Client: The target is 6-pyruvoyl tetrahydrobiopterin synthase, with this sequence: MSAAGDLRRRARLSRLVSFSASHRLHSPSLSDEENLRVFGKCNNPNGHGHNYKVVVTVHGEIDPVTGMVMNLTDLKEYMEEAIMKPLDHKNLDLDVPYFADAVSTTENVAVYIWESLQKLLPVGALYKVKVFETDNNIVVYKGE

The starting design is a 64-residue minibinder: GERERQAELDRLYAELAAARAEAQRLLQLAREYGTPEDYQRTRAETYAREEPIRRRILAVMRRQ

In silico complex, binder last:
Amino acid sequence: MSAAGDLRRRARLSRLVSFSASHRLHSPSLSDEENLRVFGKCNNPNGHGHNYKVVVTVHGEIDPVTGMVMNLTDLKEYMEEAIMKPLDHKNLDLDVPYFADAVSTTENVAVYIWESLQKLLPVGALYKVKVFETDNNIVVYKGE
Amino acid sequence: GERERQAELDRLYAELAAARAEAQRLLQLAREYGTPEDYQRTRAETYAREEPIRRRILAVMRRQ
Repeated sequence: MSAAGDLRRRARLSRLVSFSASHRLHSPSLSDEENLRVFGKCNNPNGHGHNYKVVVTVHGEIDPVTGMVMNLTDLKEYMEEAIMKPLDHKNLDLDVPYFADAVSTTENVAVYIWESLQKLLPVGALYKVKVFETDNNIVVYKGE
Repeated sequence: GERERQAELDRLYAELAAARAEAQRLLQLAREYGTPEDYQRTRAETYAREEPIRRRILAVMRRQ
């Protein structure tokens, strides 16, 4: 070590995006009666929509040369590819292949975004995905 | 056009996925049979292999 210390500080960096999508909460593994009981008005076959907010948090060492954990422009492009392009102004169940077989709950939206970002981001960089379905309905997923 | 740009991205995504699959294999071997120093070296090497691919992906994404 440079014995005087070669310490690298760590930080978290977050970026927020918003997208609009429609969906229906419906499980093909449940009867119609069970779907109505479990999902209530969210099971309406005509669907409904939300203006989702997504906060993506990455973490790592602050680069001593650039002062960055990650270039924000890079993070923006990863989020455009993983979130905006596939989800914005889409019907989640009909337009997004992932949700053909997974119920489009806020939890599964968070998992989808996490998995999509993990394919692009450096290993270990992704810390958290936080999804607001509404201001009151929030899911945090950290890959567990 | 956009179809060609997307096709290029798809090829690069496949290249990144292949590099990541190999990285996972090497990291697992280092975890099972190596020292902590072997593991850290392997992480650095696999990052170095993947990063140029990510740079190319970002370059294609920025082409407008």

How does it sit on the target?

Consultant: The structures and changes in binding here are all predictions, not measurements. The binder uses two helices. On the first, Tyr13 hydrogen-bonds to target Glu81 and rests against Leu120, Arg20 bonds to the target backbone at Gln118, Lys119 and Leu121, and Arg5 lies near the target's similarly charged Lys85. On the second, Tyr47 and Arg54 lean on target Pro122, Leu58 and Met61 cover the acidic target helix from Asp74 to Glu81, and Arg55 and Arg62 form salt bridges with Asp74. Each step starts from the best design so far, called the parent.

Client: What happens with arginine 5 to glutamate and tyrosine 13 to tryptophan, both on the first helix?

Consultant: They give a predicted loss, so the parent stays. The variant has no reliable placement on the target. Glutamate should relieve repulsion from target Lys85, while the larger tryptophan may not fit against target Glu81 and Leu120, but their effects cannot be separated.

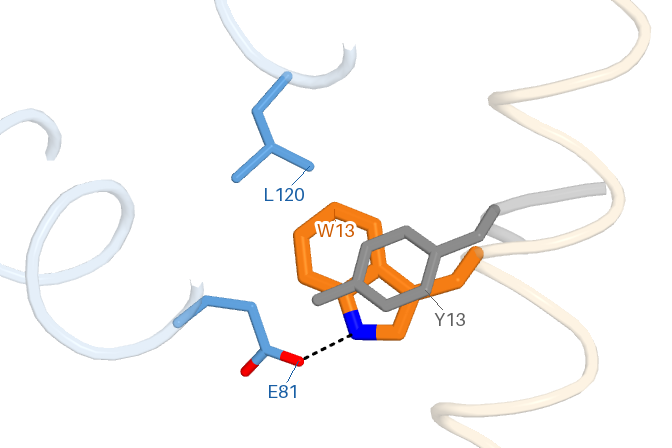
Tyrosine 13 to tryptophan near target Glu81 and Leu120, with the old side chain gray, the new one orange and target residues blue. Each close-up shows one of several predicted models, with close polar atoms joined by dashes; some don't hold up in repeat predictions, and the text doesn't count them.

Client: And arginine 20 to lysine with glutamate 51 to glutamine, one on each helix?

Consultant: That is a large predicted gain, and the variant becomes the parent. Lys20 keeps the backbone bonds to target Gln118 and Leu121 and rests on Pro122. Gln51 hydrogen-bonds to target Tyr78, where Glu51 had no steady partner; shedding a negative charge near an acidic helix may also help. The binder shifts, bringing its Gln24 to target Val123 and its Gln40 to target Glu61. Neither replacement can take the credit alone.

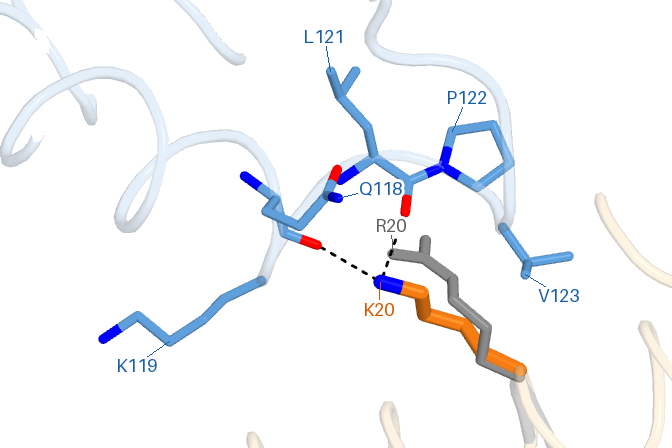
Arginine 20 to lysine near target Gln118, Leu121 and Pro122, with the old binder laid onto the new pose.

Client: On the second helix, what about tyrosine 47 to histidine and leucine 58 to asparagine?

Consultant: They are predicted to diminish binding greatly, and no convincing complex emerges. In the parent, Tyr47 hydrogen-bonds to target Asp74 and Tyr78, and Leu58 lies across target Glu77 and Glu81. Histidine may fall short of those bonds, and asparagine offers less nonpolar surface to the glutamates' carbon chains.

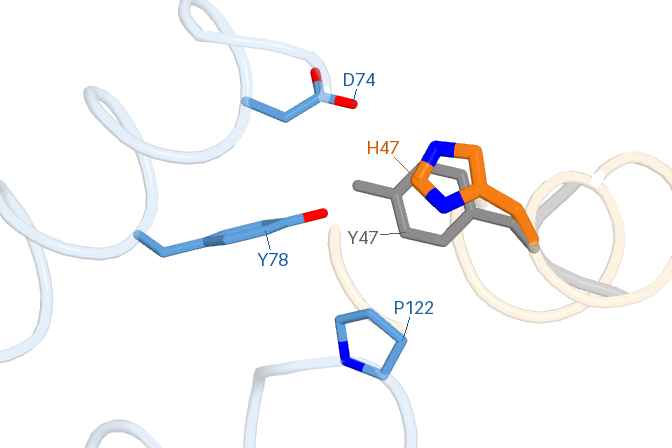
Tyrosine 47 to histidine, overlaid on the parent's pose, near target Asp74, Tyr78 and Pro122.

Client: How do glutamate 50 to valine and arginine 62 to phenylalanine fare?

Consultant: The predicted loss is large, with no dependable binding position. Binder Glu50 only grazes target Pro122, but Arg62, near the binder's end, forms salt bridges with target Glu77 and Glu81. Phenylalanine cannot pair with those charges, which may contribute.

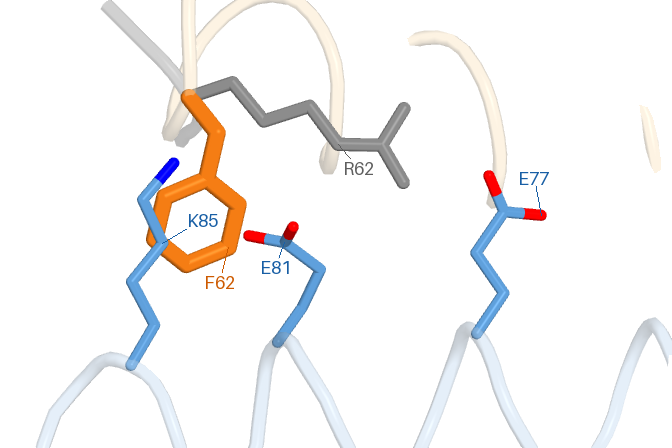
Arginine 62 to phenylalanine, overlaid on the parent's pose, near target Glu77, Glu81 and Lys85.

Client: Suppose the step is lysine 20 to phenylalanine and glutamine 24 to phenylalanine.

Consultant: Expect a large predicted loss. The model cannot place this variant with confidence. Phenylalanine lacks the amino group that Lys20 offers the target backbone at Gln118 and Leu121, and two rings a helical turn apart might crowd target Pro122 and Val123.

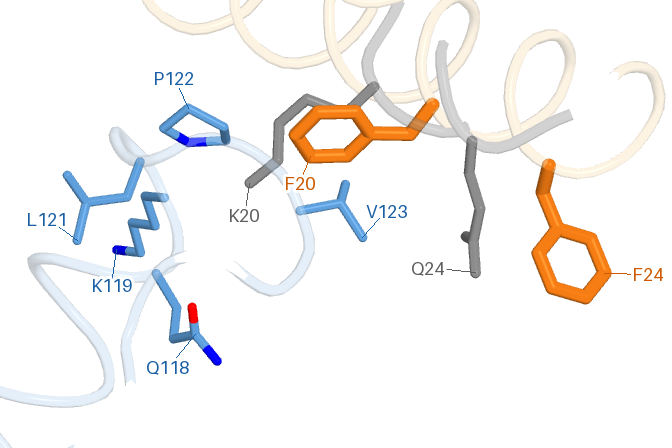
Lysine 20 and glutamine 24, each to phenylalanine, near target Gln118, Leu121, Pro122 and Val123.

Client: What of tyrosine 13 to glycine with arginine 62 to histidine?

Consultant: The pair is predicted to diminish binding. Gly13 gives up the ring's contact with target Lys119 and Leu120, and glycine also tends to loosen helices. His62 hydrogen-bonds to target Glu81 and Lys85, but the salt bridges from that position are gone.

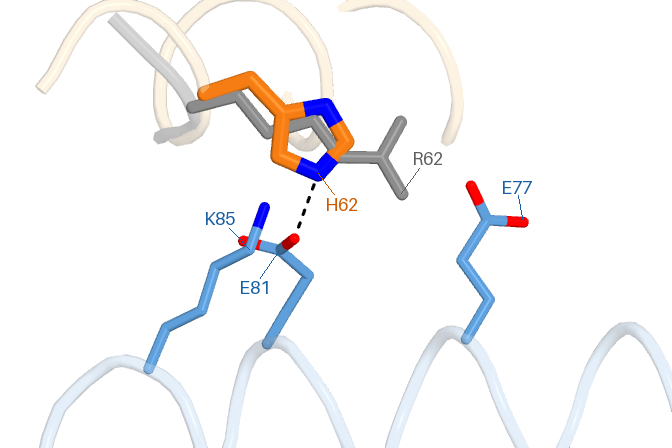
Arginine 62 to histidine beside target Glu77, Glu81 and Lys85.

Client: And leucine 27 to arginine with leucine 58 to tyrosine?

Consultant: A large predicted loss follows, and the binder's placement becomes uncertain. Leu27 only skims target Val123, whereas Leu58 sits against target Glu77 and Glu81. Tyrosine may be too bulky there, though the new arginine could also be responsible.

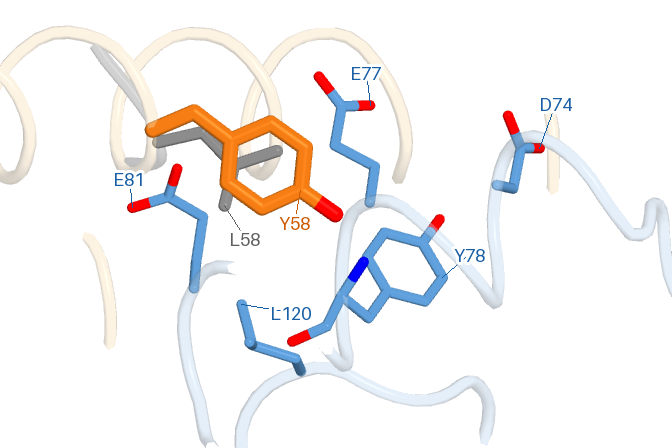
Leucine 58 to tyrosine, overlaid on the parent's pose, near target Glu77, Tyr78 and Glu81.

Client: What comes of leucine 16 to aspartate and isoleucine 57 to phenylalanine?

Consultant: They are predicted to diminish binding sharply. Both original residues lightly touch target Leu120. Phe57 now presses on target Tyr78 and Leu120, but the binder moves, Lys20 loses its backbone bonds and Gln24 leaves target Val123. New contacts apparently fail to repay the old, and aspartate may be poorly suited to a partly nonpolar spot.

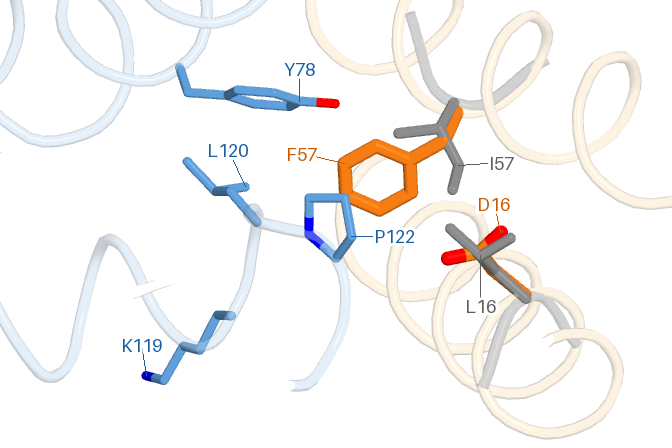
Isoleucine 57 to phenylalanine and leucine 16 to aspartate near target Tyr78, Leu120 and Pro122, with the old binder laid onto the new pose.

Client: How about glutamine 24 to leucine and glutamine 40 to phenylalanine?

Consultant: They are predicted to boost binding, and both carry forward into a new parent. Leu24 keeps the contact with target Val123, now matching one nonpolar side chain with another. Phe40, early in the second helix, trades a hydrogen bond to target Glu61 for broad contact with Leu7 and the loop from Glu61 to Pro64. Binder Tyr39 gains a hydrogen bond to that glutamate and Arg43 a salt bridge. Covering the loop while satisfying its charge plausibly helps, though neither replacement is tested alone.

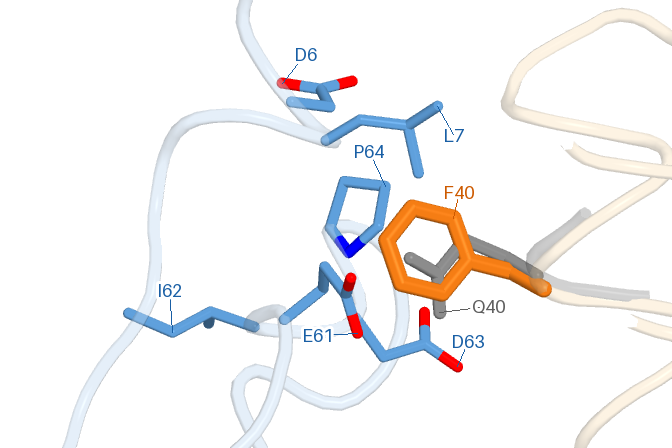
Glutamine 40 to phenylalanine near target Leu7, Glu61, Ile62, Asp63 and Pro64.

Client: What do methionine 61 to asparagine and arginine 62 to histidine do?

Consultant: Predicted binding is essentially unchanged, so the parent stays. Asn61 touches target Glu81 as methionine does and adds a hydrogen bond. His62 drops the salt bridges to target Glu77 and Glu81 and merely brushes Lys85. Either the new bond compensates or those bridges matter little here.

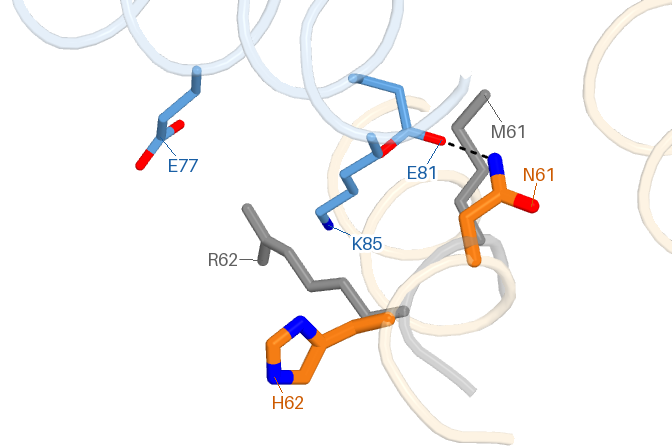
Arginine 62 to histidine and methionine 61 to asparagine near target Glu77, Glu81 and Lys85.

Client: And tyrosine 39 to alanine with arginine 62 to tyrosine?

Consultant: This step brings a large predicted loss. Ala39 loses the ring's contacts with target Leu7 and Glu61, and neighboring Phe40 also leaves Leu7. Tyr62 rests on target Lys85 without salt bridges. Since the previous step tolerates losing Arg62, position 39 is the likelier cause.

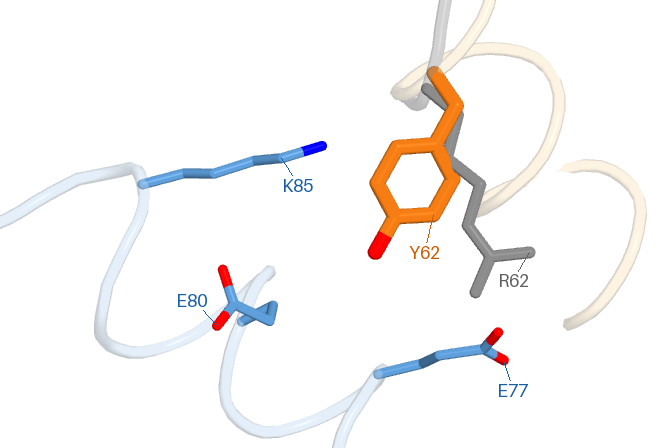
Arginine 62 to tyrosine near target Glu77, Glu80 and Lys85, with the old binder laid onto the new pose.

Client: At the same positions, what about tyrosine 39 to glutamate and arginine 62 to asparagine?

Consultant: Again the predicted loss is large. Glu39 finds no steady partner, perhaps because target Glu61 repels it. The binder shifts and Phe40 parts from target Leu7, while Asn62 exchanges arginine's salt bridges for a hydrogen bond to target Lys85.

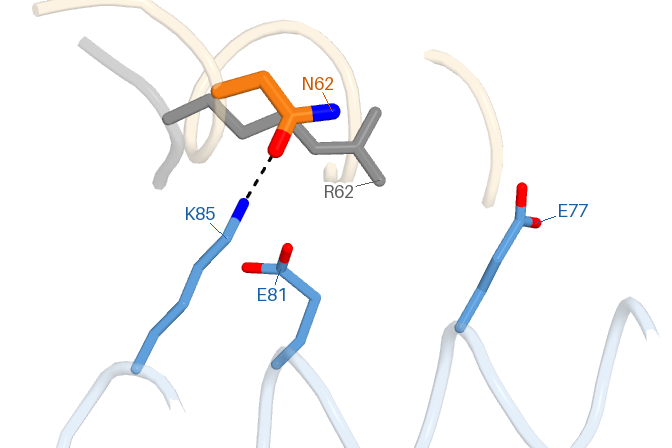
Arginine 62 to asparagine beside target Glu77, Glu81 and Lys85.

Client: How does phenylalanine 40 to lysine do with arginine 43 to leucine?

Consultant: Together they are predicted to diminish binding greatly. Lys40 forms a salt bridge with target Glu61 but gives up the ring's broad coverage. Leu43 cannot reproduce arginine's bonds to the target backbone at Glu61 and Met68, and meets Val123 in a shifted complex. Charge pairing alone seems insufficient at this patch.

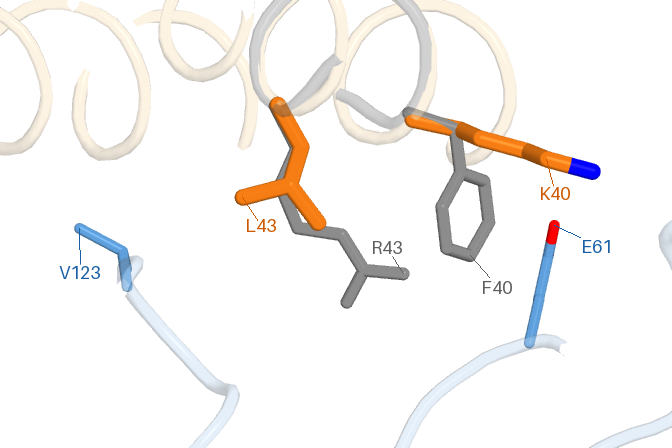
Phenylalanine 40 to lysine and arginine 43 to leucine near target Glu61 and Val123, with the old binder laid onto the new pose.

Client: Consider tyrosine 47 to arginine and leucine 58 to aspartate.

Consultant: The result is a large predicted loss, without a trustworthy arrangement to inspect. Arginine could in principle pair with target Asp74, but lacks the ring that lies on Pro122. Asp58 would put a negative charge against target Glu77 and Glu81, probably an unfavorable match.

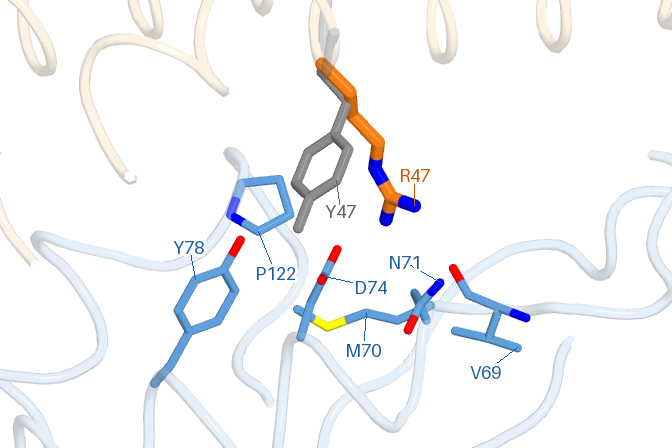
Tyrosine 47 to arginine, overlaid on the parent's pose, near target Asp74, Tyr78 and Pro122.

Client: What about leucine 16 to tyrosine and tyrosine 39 to arginine?

Consultant: Those are predicted to diminish binding steeply, leaving no clear way for the binder to sit. Arginine might seem suited to target Glu61, but Tyr39 both bonds to that residue and covers Leu7. Leu16 only grazes target Lys119 and Leu120, so its contacts say little about its share.

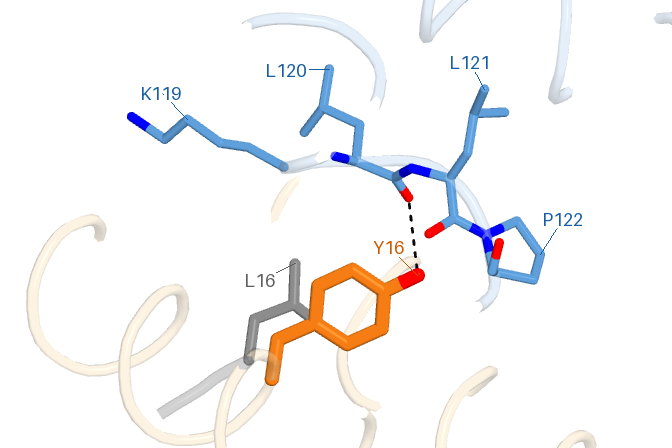
Leucine 16 to tyrosine near target Lys119, Leu120, Leu121 and Pro122.

Client: And arginine 31 to lysine with arginine 43 to tyrosine?

Consultant: That means a large predicted loss. Lys31, late in the first helix, loses arginine's salt bridge to target Glu61 and lies by the target's positive Arg8. Tyr43 only skims target Val69 and Pro122, with no salt bridge or backbone bonds. Binder Tyr39 and Phe40 also leave target Leu7, suggesting that these residues support one another.

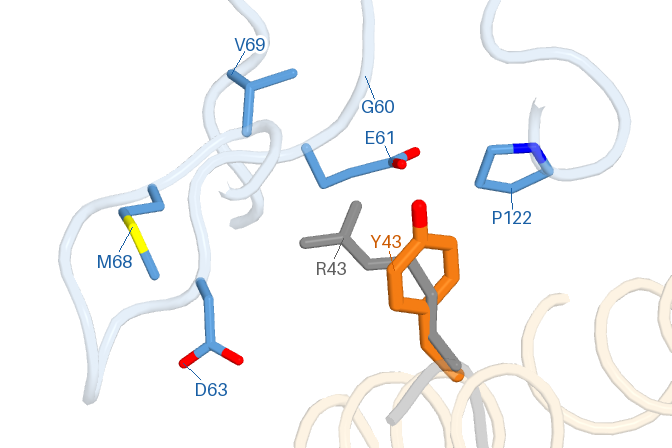
Arginine 43 to tyrosine near target Glu61, Met68, Val69 and Pro122.

Client: What follows from arginine 43 to methionine and arginine 54 to isoleucine?

Consultant: A large loss is predicted, and the complex is too uncertain to read. In the parent, Arg54 lies along target Tyr78 and bonds to the backbone of Leu120, much as Arg43 does at target Glu61 and Met68. Neither new side chain can donate such bonds, a likely reason.

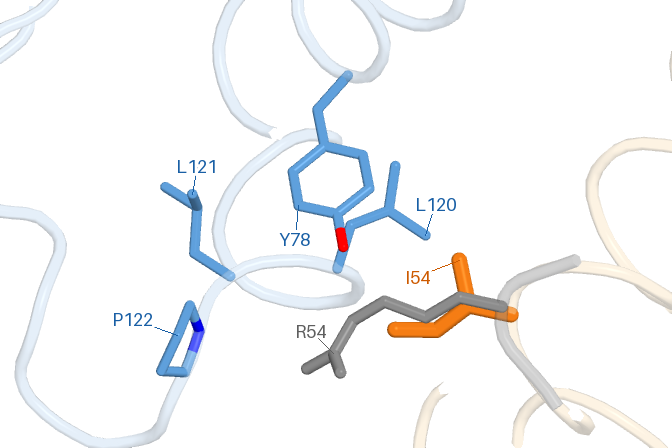
Arginine 54 to isoleucine near target Tyr78, Leu120, Leu121 and Pro122.

Client: How about lysine 20 to arginine and arginine 31 to proline?

Consultant: They are predicted to diminish binding greatly, so the parent stays. Arg20 retains the backbone bonds to target Gln118 and Leu121. Pro31 loses the salt bridge to target Glu61 and just reaches Ala3, while binder Tyr39 and Phe40 leave target Leu7. Proline may distort the helix end, though Arg20 could contribute too.

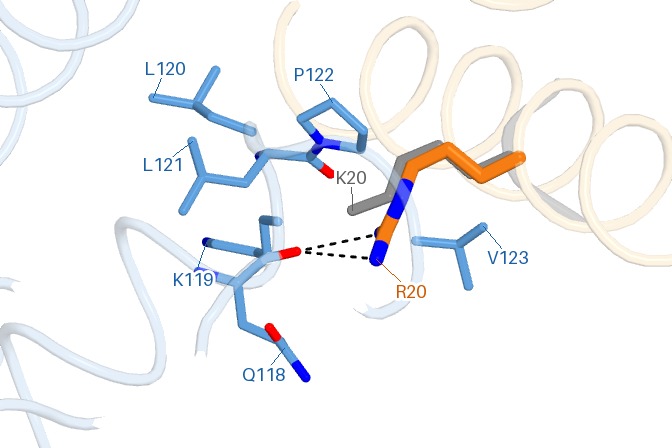
Lysine 20 to arginine near target Gln118, Leu121 and Pro122.

Client: Which design comes out best overall?

Consultant: The one carrying Lys20, Leu24, Phe40 and Gln51. It shows a large predicted gain over the start and a confidently modelled interface. Its sequence is: GERERQAELDRLYAELAAAKAEALRLLQLAREYGTPEDYFRTRAETYAREQPIRRRILAVMRRQ

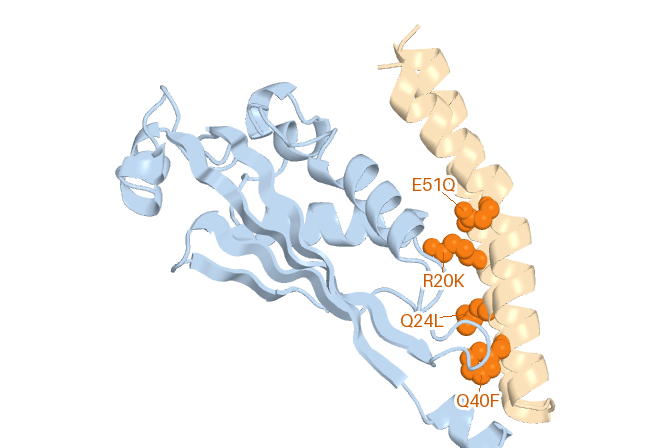
The whole final complex, with the target pale blue, the binder pale orange and side chains that differ from the start as orange spheres.

Client: So what does this target want from a binder?

Consultant: Since the replacements come in pairs, single-position advice is inference. Around target Leu7 and Glu61, the predictions favor aromatic rings at binder positions 39 and 40, with arginines at 31 and 43 to pair with the glutamate. Along target Gln118 to Val123, they favor long hydrogen-bond donors that reach the backbone, binder Lys20 and Arg54, alongside nonpolar contact from Tyr13 and Leu24. Against the acidic helix, they favor binder Tyr47 and a neutral Gln51 bonding to target Tyr78, with leucine at binder position 58. Positions 61 and 62 appear more forgiving, at least of asparagine and histidine together.

The predictions disfavor acidic side chains facing the target's glutamates, nonpolar replacements for the residues that bond to its backbone, glycine or proline in the binder's helices, and new contacts that come at the cost of the binder's hold on the target's loops.